An arginine on a strand of the bacterial CapF C-terminal domain-containing protein, a target named for capsular polysaccharide assembly, lay at the centre of this site. Both chains of the starting antibody Fv reached it. All structures and effects on binding described here came from computational prediction, and none was measured at the bench.

Target sequence: MSEKIIIEELPVTDLFLRRKRLIQERGVLALIEDGFSMRHLGYFSLKKGPDFFRGGHFHEKKIERFYIISGRLRVEFVDLETATRGEVEVREGMCVAIHPNCAHRFSAEEDGQVIEYYDSDYDPDDDKRYDFPR

Starting design: VH: EVQLQESGPSLVKPSQTLSLTCSVTGVLKKNEQFNWIRKFPGNKFEYMGYIRSNAVFFYNPSLKSRISFTRDTSKNQFYLKLNSVTTEDTATYYCAIERLQIWGAGTTVTVSS VL: DVVMTQSPVSLPVSLGDQASISCRSSQSPPDKPLNRFLHWFLQKPGQSPKLLIYKVSKRASGVPDRFSGSGSGTDFTFKISRVEAEDLGVYFCFQRGVSSDTFGGGTKLEIK

Modelled complex:
């Protein structure tokens, strides 16, 4: 039974860590990944609104990864291998990994900005539509 | 060996909030899923939803926005709140884990004025 | 909403008989790549439910092989090959699906 949605909050610290956040008066420095074989990097914003979503899909092969730059987002999902539905709130400083065969979409509780990345080339055949209710 | 026990009030008045606790003894696997189920008079079960240790959750749509689940991992406790109860919420409430293989003993709650 | 209909509501048997319980869902499986999860539980008087069969036909740990499940689509069957006294109680099906998670109404297995 593999967990399909992995959430990690980056530690806020002055220590030498390869993945961390520094929160200072002048702003935030986030070290999101180090040594990750990043073949795709994207960014999206998402405003709060009843019909504003990102996603509505699943992948059969890739693990899709996200870093929440700002905001408070709702991730809805369906694990297609177990028929389990659920949701989780993610917010600034969190990393999210979504494993294959897990349909998902984002909506915003507070306007947000997200980095999306993964370690394979873009493959349009590895992007399957999933219609969430509403 | 993991054991679950539900606890909370046996009587709640209409319009109040029902609060229940699922207490765990034994060793939980990482990021366990805690399910809430209730059984109405007349042997009718309803799956209410779940919460995981990492705060992933699901609420049965029939419970609208009346329900919420929380947890305190330091106490090995998982909580259910059900707002604005009516007599139709009278039931025996169970928590369950391991994909519904391990159940608590259940706690009976009557909603009555 | 998915409705799970169990039949019969009551099943009187003699010890050693075969017992058969039906569970039907009101909706067909979705078109998407999705496993259908149909489970069977037994609740004995004064006890919590016990999982017997999961994913239509798989026996839970410690469940004797006289218990079996089968079915596909909207029709599912639970069988006991030889009823023993400890098998008495109320049996429930439970379907986990994309649109709902629904219990059947129960079947009381009792000695006639």
């Amino acid at each position: 039974m593999s967990e399909k949605i992995i959430i990690e909050e980056l530690p806020v610290t002055d220590l030498f860590l390869r993945r961390k956040r520094l929160i200072q008066e002048r702003g935030v420095l986030a070290l999101i990944e180090d040594g990750f074989s990043m073949r795709h990097l994207g960014y999206f914003s998402l405003k709060k609104g009843p019909d504003f979503f990102r996603g509505g899909h699943f992948h059969e092969k890739k693990i899709e990864r996200f870093y929440i730059i700002s905001g408070r987002l709702r991730v809805e999902f369906v694990d297609l291998e177990t028929a389990t539905r659920g949701e989780v709130e993610v917010r600034e400083g969190m990393c999210v990994a979504i494993h294959p065969n897990c349909a998902h979409r984002f909506s915003a509780e507070e306007d947000g900005q997200v980095i999306e990345y993964y370690d394979s080339d873009y493959d349009p055949d590895d992007d399957k539509r999933y219609d969430f209710p509403r | 060996e993991v054991q679950l026990q539900e606890s909370g009030p046996s009587l709640v008045k209409p319009s109040q909030t029902l609060s229940l606790t699922c207490s765990v003894t034994g060793v939980l696997k990482k990021n366990e899923q805690f399910n809430w189920i209730r059984k109405f008079p007349g042997n009718k079960f309803e799956y209410m939803g779940y919460i995981r240790s990492n705060a992933v959750f699901f609420y049965n749509p029939s419970l609208k926005s009346r329900i919420s689940f929380t947890r305190d991992t330091s106490k090995n406790q998982f909580y259910l709140k059900l707002n604005s109860v009516t007599t139709e919420d009278t039931a025996t409430y169970y928590c369950a884990i391991e994909r519904l293989q391990i159940w608590g003993a259940g706690t009976t709650v009557t909603v009555s004025s | 909403d998915v409705v799970m209909t169990q039949s019969p509501v009551s099943l009187p048997v003699s010890l050693g008989d075969q017992a058969s319980i039906s569970c039907r869902s009101s909706q067909s499986p979705p078109d998407k790549p999705l496993n259908r999860f149909l489970h069977w539980f037994l609740q004995k008087p004064g006890q919590s439910p016990k999982l017997l069969i999961y994913k239509v036909s798989k026996r839970a740990s410690g469940v004797p092989d006289r218990f079996s499940g089968s079915g596909s689509g909207t029709d599912f069957t639970f069988k006991i090959s030889r009823v023993e006294a400890e098998d008495l109680g109320v049996y429930f099906c439970f379907q986990r699906g994309v649109s709902s998670d629904t219990f059947g109404g129960g079947t009381k297995l009792e000695i006639k």

Numbering runs sequentially along each chain. Binder residues are marked VH or VL, and unmarked residues belong to the target.

In the starting design, that arginine, R85, formed a salt bridge with VL D101, hydrogen-bonded to the CDR-L3 backbone and lay against VH Y50 and VH F58. Further along the strand, E87 paired backbone to backbone with VH F57, while VH V56 covered F77 and V88. CDR-L1 rested on the stretch from L80 to A83, and VH N31, VH N54 and VH R99 met the target's N-terminus.

The first mutant, VL P33K, was a better predicted binder than the starting design. The proline in CDR-L1 had only grazed L80, whereas the lysine lay against the target's F58 and L80 and formed a salt bridge with E60. Lysine offers a long nonpolar stem and a charged tip, which probably suited a hydrophobic patch with an acid beside it. Although the VL V98 backbone lost its hydrogen bond to R85, the mutant became the current lead.

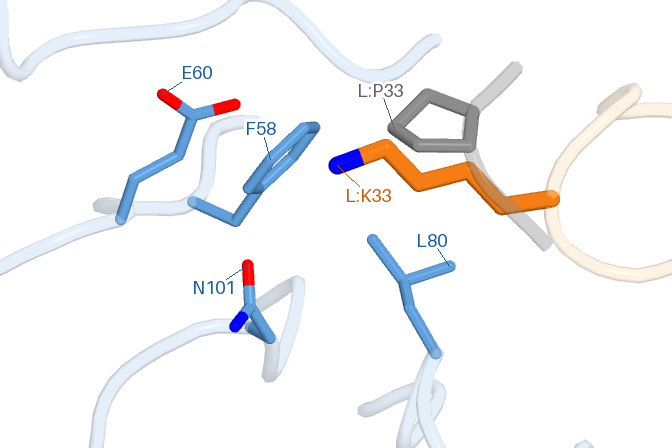
VL P33K beside target F58, E60, L80 and N101, with the old side chain in gray, the new one in orange and target residues in blue. Throughout, dashed lines are the polar contacts of just the one model drawn; the text follows the consensus of the predictions, so the two can differ.

VL S99T, in CDR-L3, left predicted binding about the same. The serine had only marginal contact with R85 in the current lead, while the threonine hydrogen-bonded to it through its backbone, as did VL V98 once more. Meanwhile VL K33 let go of E60 and L80, and VH R99 left M1. These gains and losses may have cancelled, and the change was not kept.

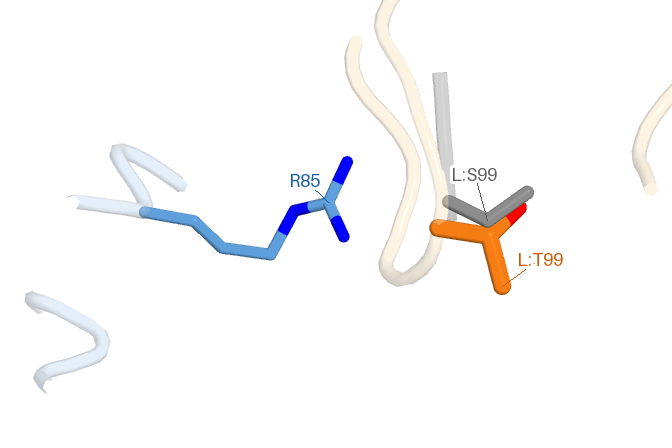
VL S99T with target R85.

With VH N54I, the design was predicted to bind far more weakly. The asparagine in CDR-H2 had hydrogen-bonded to E3, which an isoleucine side chain cannot do, and the new residue found no lasting contact. VH N31 also stopped packing against E3. New contacts elsewhere, from VH K64 to E87, VL P30 to Y130 and VL D31 to target F58, did not compensate. A polar partner appeared to suit this acidic edge better, and the asparagine stayed.

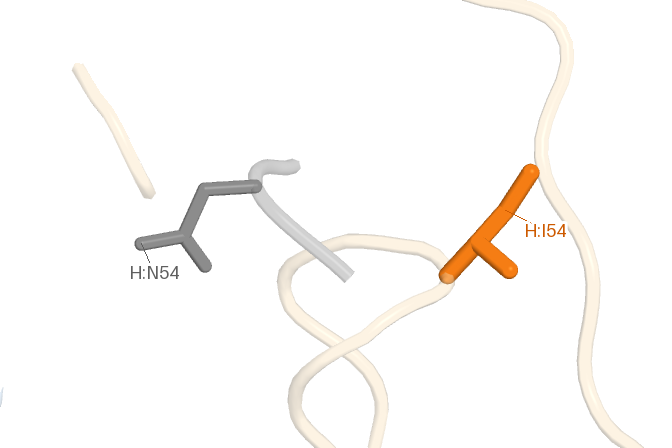
VH N54I, with the old binder laid onto the new pose and no target residue near enough to be drawn.

VL K33Y gave a far poorer predicted binder than the current lead. The lysine had touched target F58, L80 and E60, but the tyrosine mutant could not be placed reliably on the target, so there were no new contacts to interpret. A rigid, uncharged ring may have fitted badly where a flexible chain had been accommodated. The lysine was retained.

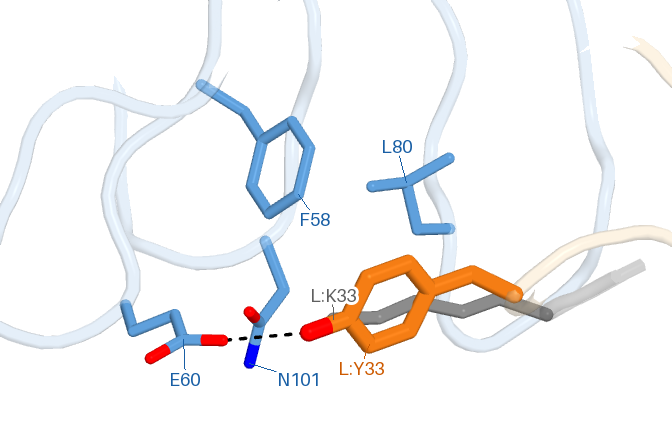
VL K33Y with target F58, E60, L80 and N101.

The VH F57L mutant was predicted to bind more weakly and was set aside. Like the phenylalanine, the leucine packed against E87 and kept the hydrogen bond between their backbones, and VL V98 even regained its bond to R85. The contacts did not explain the loss, although the ring may have helped to support the shape of CDR-H2.

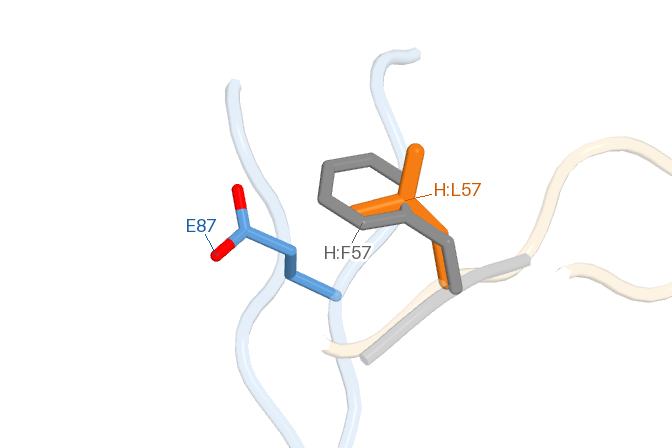
VH F57L with target E87.

In CDR-L2, VL K55F made the design a much poorer predicted binder. The lysine had only brushed E81, and the phenylalanine held no consistent contact. Elsewhere, VL P30 met Y130, VL D31 met target F58 and VL R36 bonded to the E81 backbone, while VH N31 and VH R99 lost their packing on E3 and M1. Removing a positive charge near E81 may have shifted the Fv away from the target's N-terminus. The change was dropped.

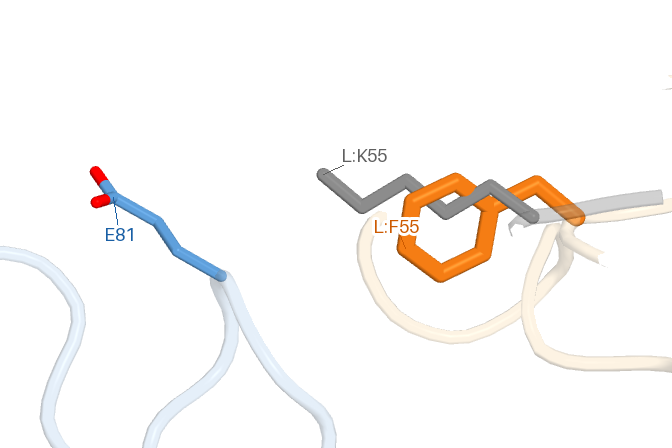
VL K55F with target E81.

VH V56Y was predicted to bind much more weakly than the current lead. The valine had sat on the hydrophobic pair F77 and V88. The tyrosine kept those contacts, extended to E3 and I5, and hydrogen-bonded to the I5 backbone, while VH K64 gained a salt bridge with E87. The added contacts gave no account of the setback, but the large ring may have been a strained fit on a patch suited to something compact. Valine remained.

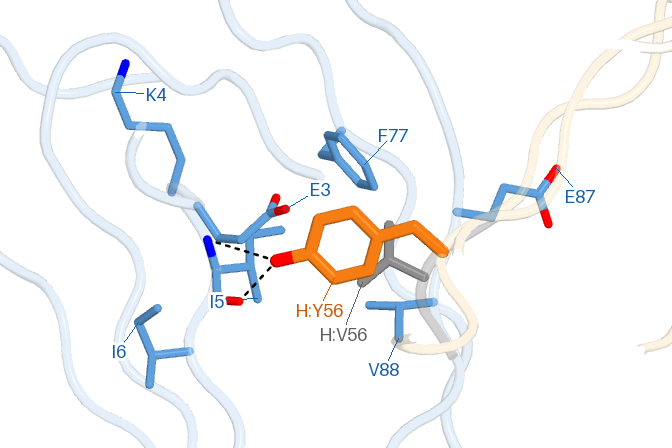
VH V56Y with target E3, K4, I5, I6, F77, E87 and V88.

A far poorer predicted binder came from VH Y50P. The tyrosine had lain against T84 and R85 and hydrogen-bonded to the R85 backbone, whereas the proline mutant yielded no trustworthy arrangement of the complex. Proline lacks both the aromatic ring and the hydroxyl, and it can also disrupt a strand, so lost contacts or a distorted base of CDR-H2 could each have been responsible. The current lead stood.

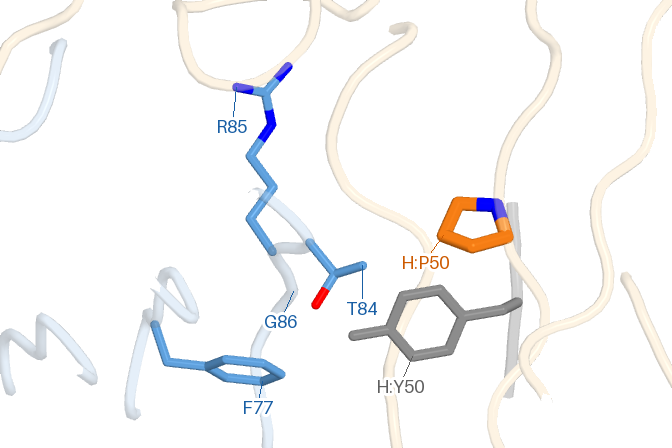
VH Y50P with target F77, T84, R85 and G86.

Carrying VH A55V, the Fv was predicted to bind far more weakly. The alanine had been at the fringe of E87 and V88, and the valine added only a glancing contact with I7. Around it, however, VH N54 lost its bond to E3, VH V56 left V88 and VH R99 left M1. In exchange, VH R52 and VH K64 formed salt bridges with E3 and E87 respectively, and VH F58 touched G86. The branched side chain probably altered how CDR-H2 was seated, and it was not carried forward.

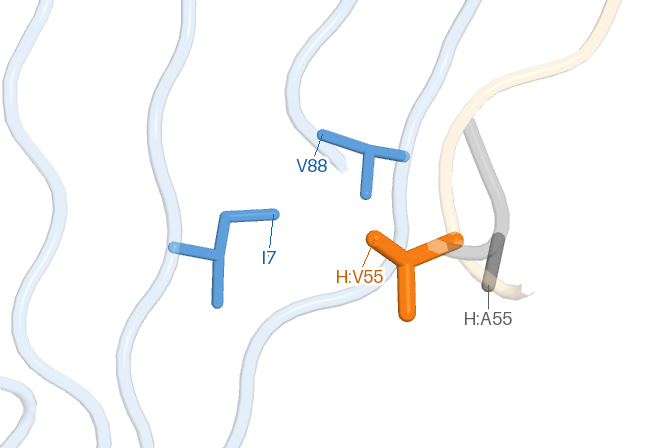
VH A55V with target I7 and V88.

VL L34Y was neither a better nor a poorer predicted binder. The leucine had covered V78, L80 and A83, while the tyrosine packed only on L80. VL K33 lost its own contact with L80, and the VL V98 backbone regained its bond to R85. The position seemed to tolerate either large side chain, perhaps because L80 stayed covered, and the leucine was left in place.

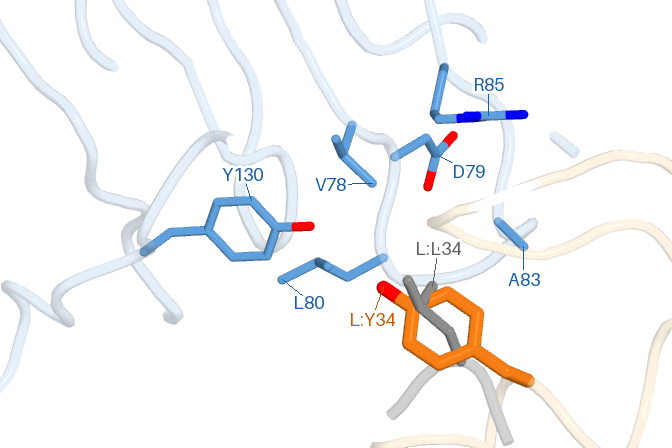
VL L34Y with target V78, D79, L80, A83, R85 and Y130.

VH F58E turned out to be a poorer predicted binder. The phenylalanine had rested against R85, and the glutamate did so too while adding a salt bridge to it. The VL V98 bond to R85 also returned. Since VL D101 already paired with this arginine, another acid may have gained too little to repay the cost of shedding water, and an aromatic face may have been the better neighbour. The change was discarded.

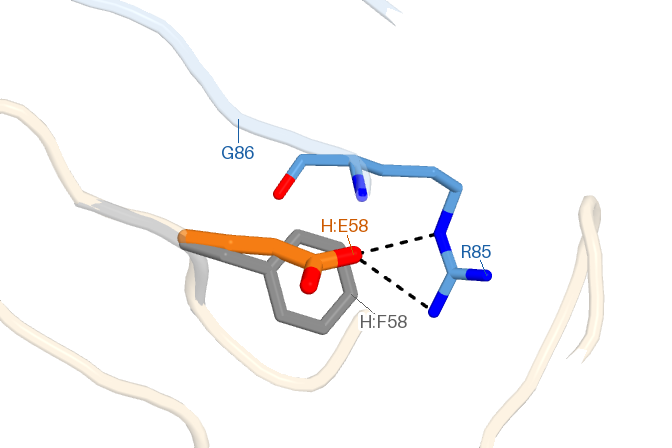
VH F58E with target R85 and G86.

The VH R52Q mutant was predicted to bind more tightly and became the current lead, now VL P33K + VH R52Q. The arginine had only skimmed F77 and T84, and the glutamine made similarly faint contact with E3, while VH N54 lost its hydrogen bond to that residue. Nothing in these contacts explained the gain. One possibility was relief from holding a bulky, charged group at the interface without a steady partner.

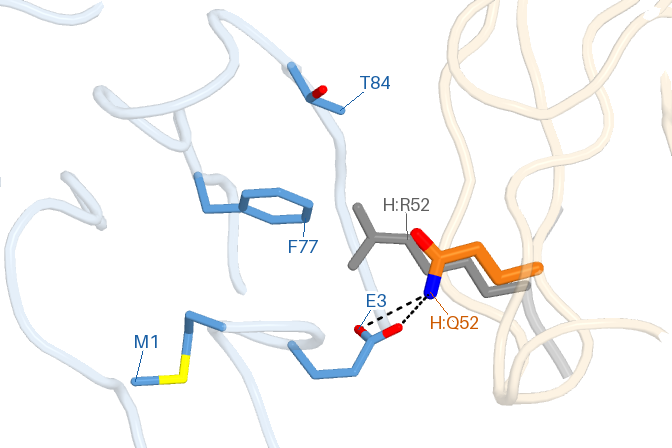
VH R52Q with target M1, E3, F77 and T84.

Adding VL G97T produced a better predicted binder, which took over as the current lead. The glycine had lightly touched A83, and the threonine made only slight contact with A83 and R85. Its CDR-L3 neighbours changed more, with VL R96 settling onto A83 and VL V98 onto V78 and A83. Replacing a flexible glycine may have steadied the loop against this nonpolar surface. The gain came even though VH Y50 stopped packing on R85 and VL K33 lost target F58 and E60.

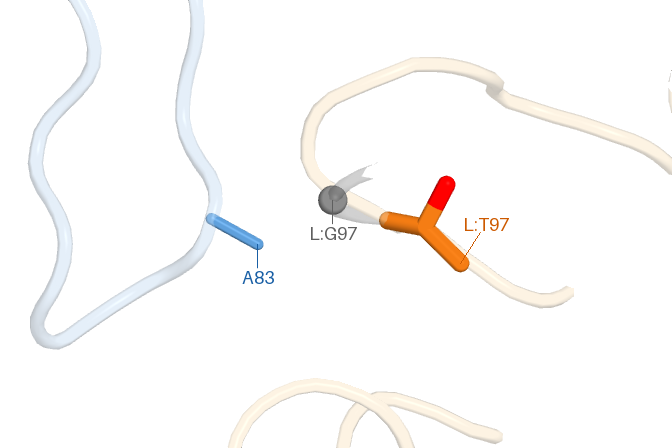
VL G97T with target A83.

VL F37L was predicted to bind about as tightly as the current lead. The phenylalanine in CDR-L1 had spanned E81, T82 and A83, while the smaller leucine reached only T82. The ring's wider coverage therefore seemed to contribute little. With no gain, the change was not adopted.

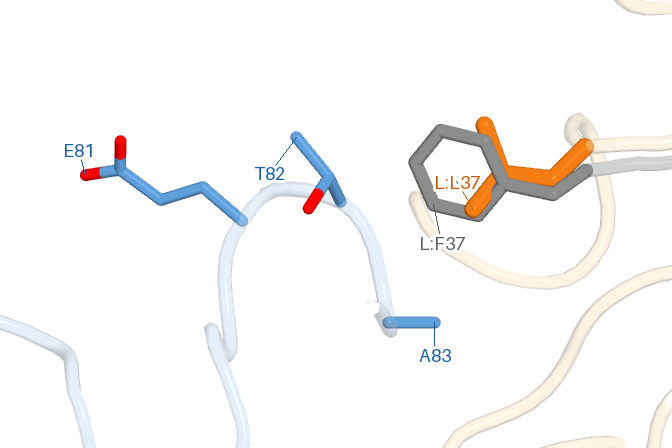
VL F37L with target E81, T82 and A83.

The best design overall was VL P33K + VH R52Q + VL G97T. It was a far better predicted binder than the starting design, and its interface was modelled with confidence.

Final design: VH: EVQLQESGPSLVKPSQTLSLTCSVTGVLKKNEQFNWIRKFPGNKFEYMGYIQSNAVFFYNPSLKSRISFTRDTSKNQFYLKLNSVTTEDTATYYCAIERLQIWGAGTTVTVSS VL: DVVMTQSPVSLPVSLGDQASISCRSSQSPPDKKLNRFLHWFLQKPGQSPKLLIYKVSKRASGVPDRFSGSGSGTDFTFKISRVEAEDLGVYFCFQRTVSSDTFGGGTKLEIK

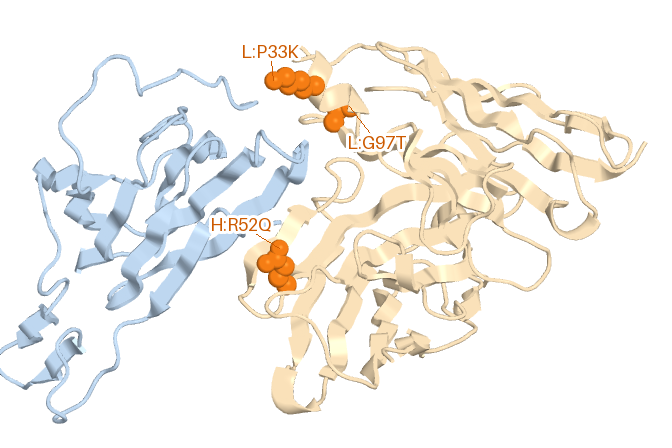
The whole final complex, with the target in pale blue, the binder in pale orange and the side chains that differ from the start as orange spheres.

The predictions favored a binder built around R85 and its strand. That meant a tyrosine at VH 50 to meet T84 and the R85 backbone, a phenylalanine rather than an acid at VH 58, and an acid at VL 101 for the salt bridge, supported by the CDR-L3 backbone. Further along, they favored phenylalanine over leucine at VH 57 beside E87, a compact hydrophobic residue at VH 56 on F77 and V88, and a small one at VH 55. Neutral glutamine did better than arginine at VH 52. Polar asparagine was preferred at VH 54, and its bond to E3 was present again in the final complex.

On the VL side, the predictions favored nonpolar cover for V78, L80 and A83, supplied by VL 34 and VL 98, with threonine rather than glycine at VL 97. Lysine was the best residue tried at VL 33 and VL 55, although neither held a steady contact in the final complex. VL 34, VL 37 and VL 99 each tolerated the one alternative tried. The changes to avoid, by these predictions, were proline at VH 50, added bulk at VH 55 or VH 56, a hydrophobic replacement at VH 54, and aromatic rings at VL 33 or VL 55. An extra contact or salt bridge was not in itself a sign of tighter predicted binding.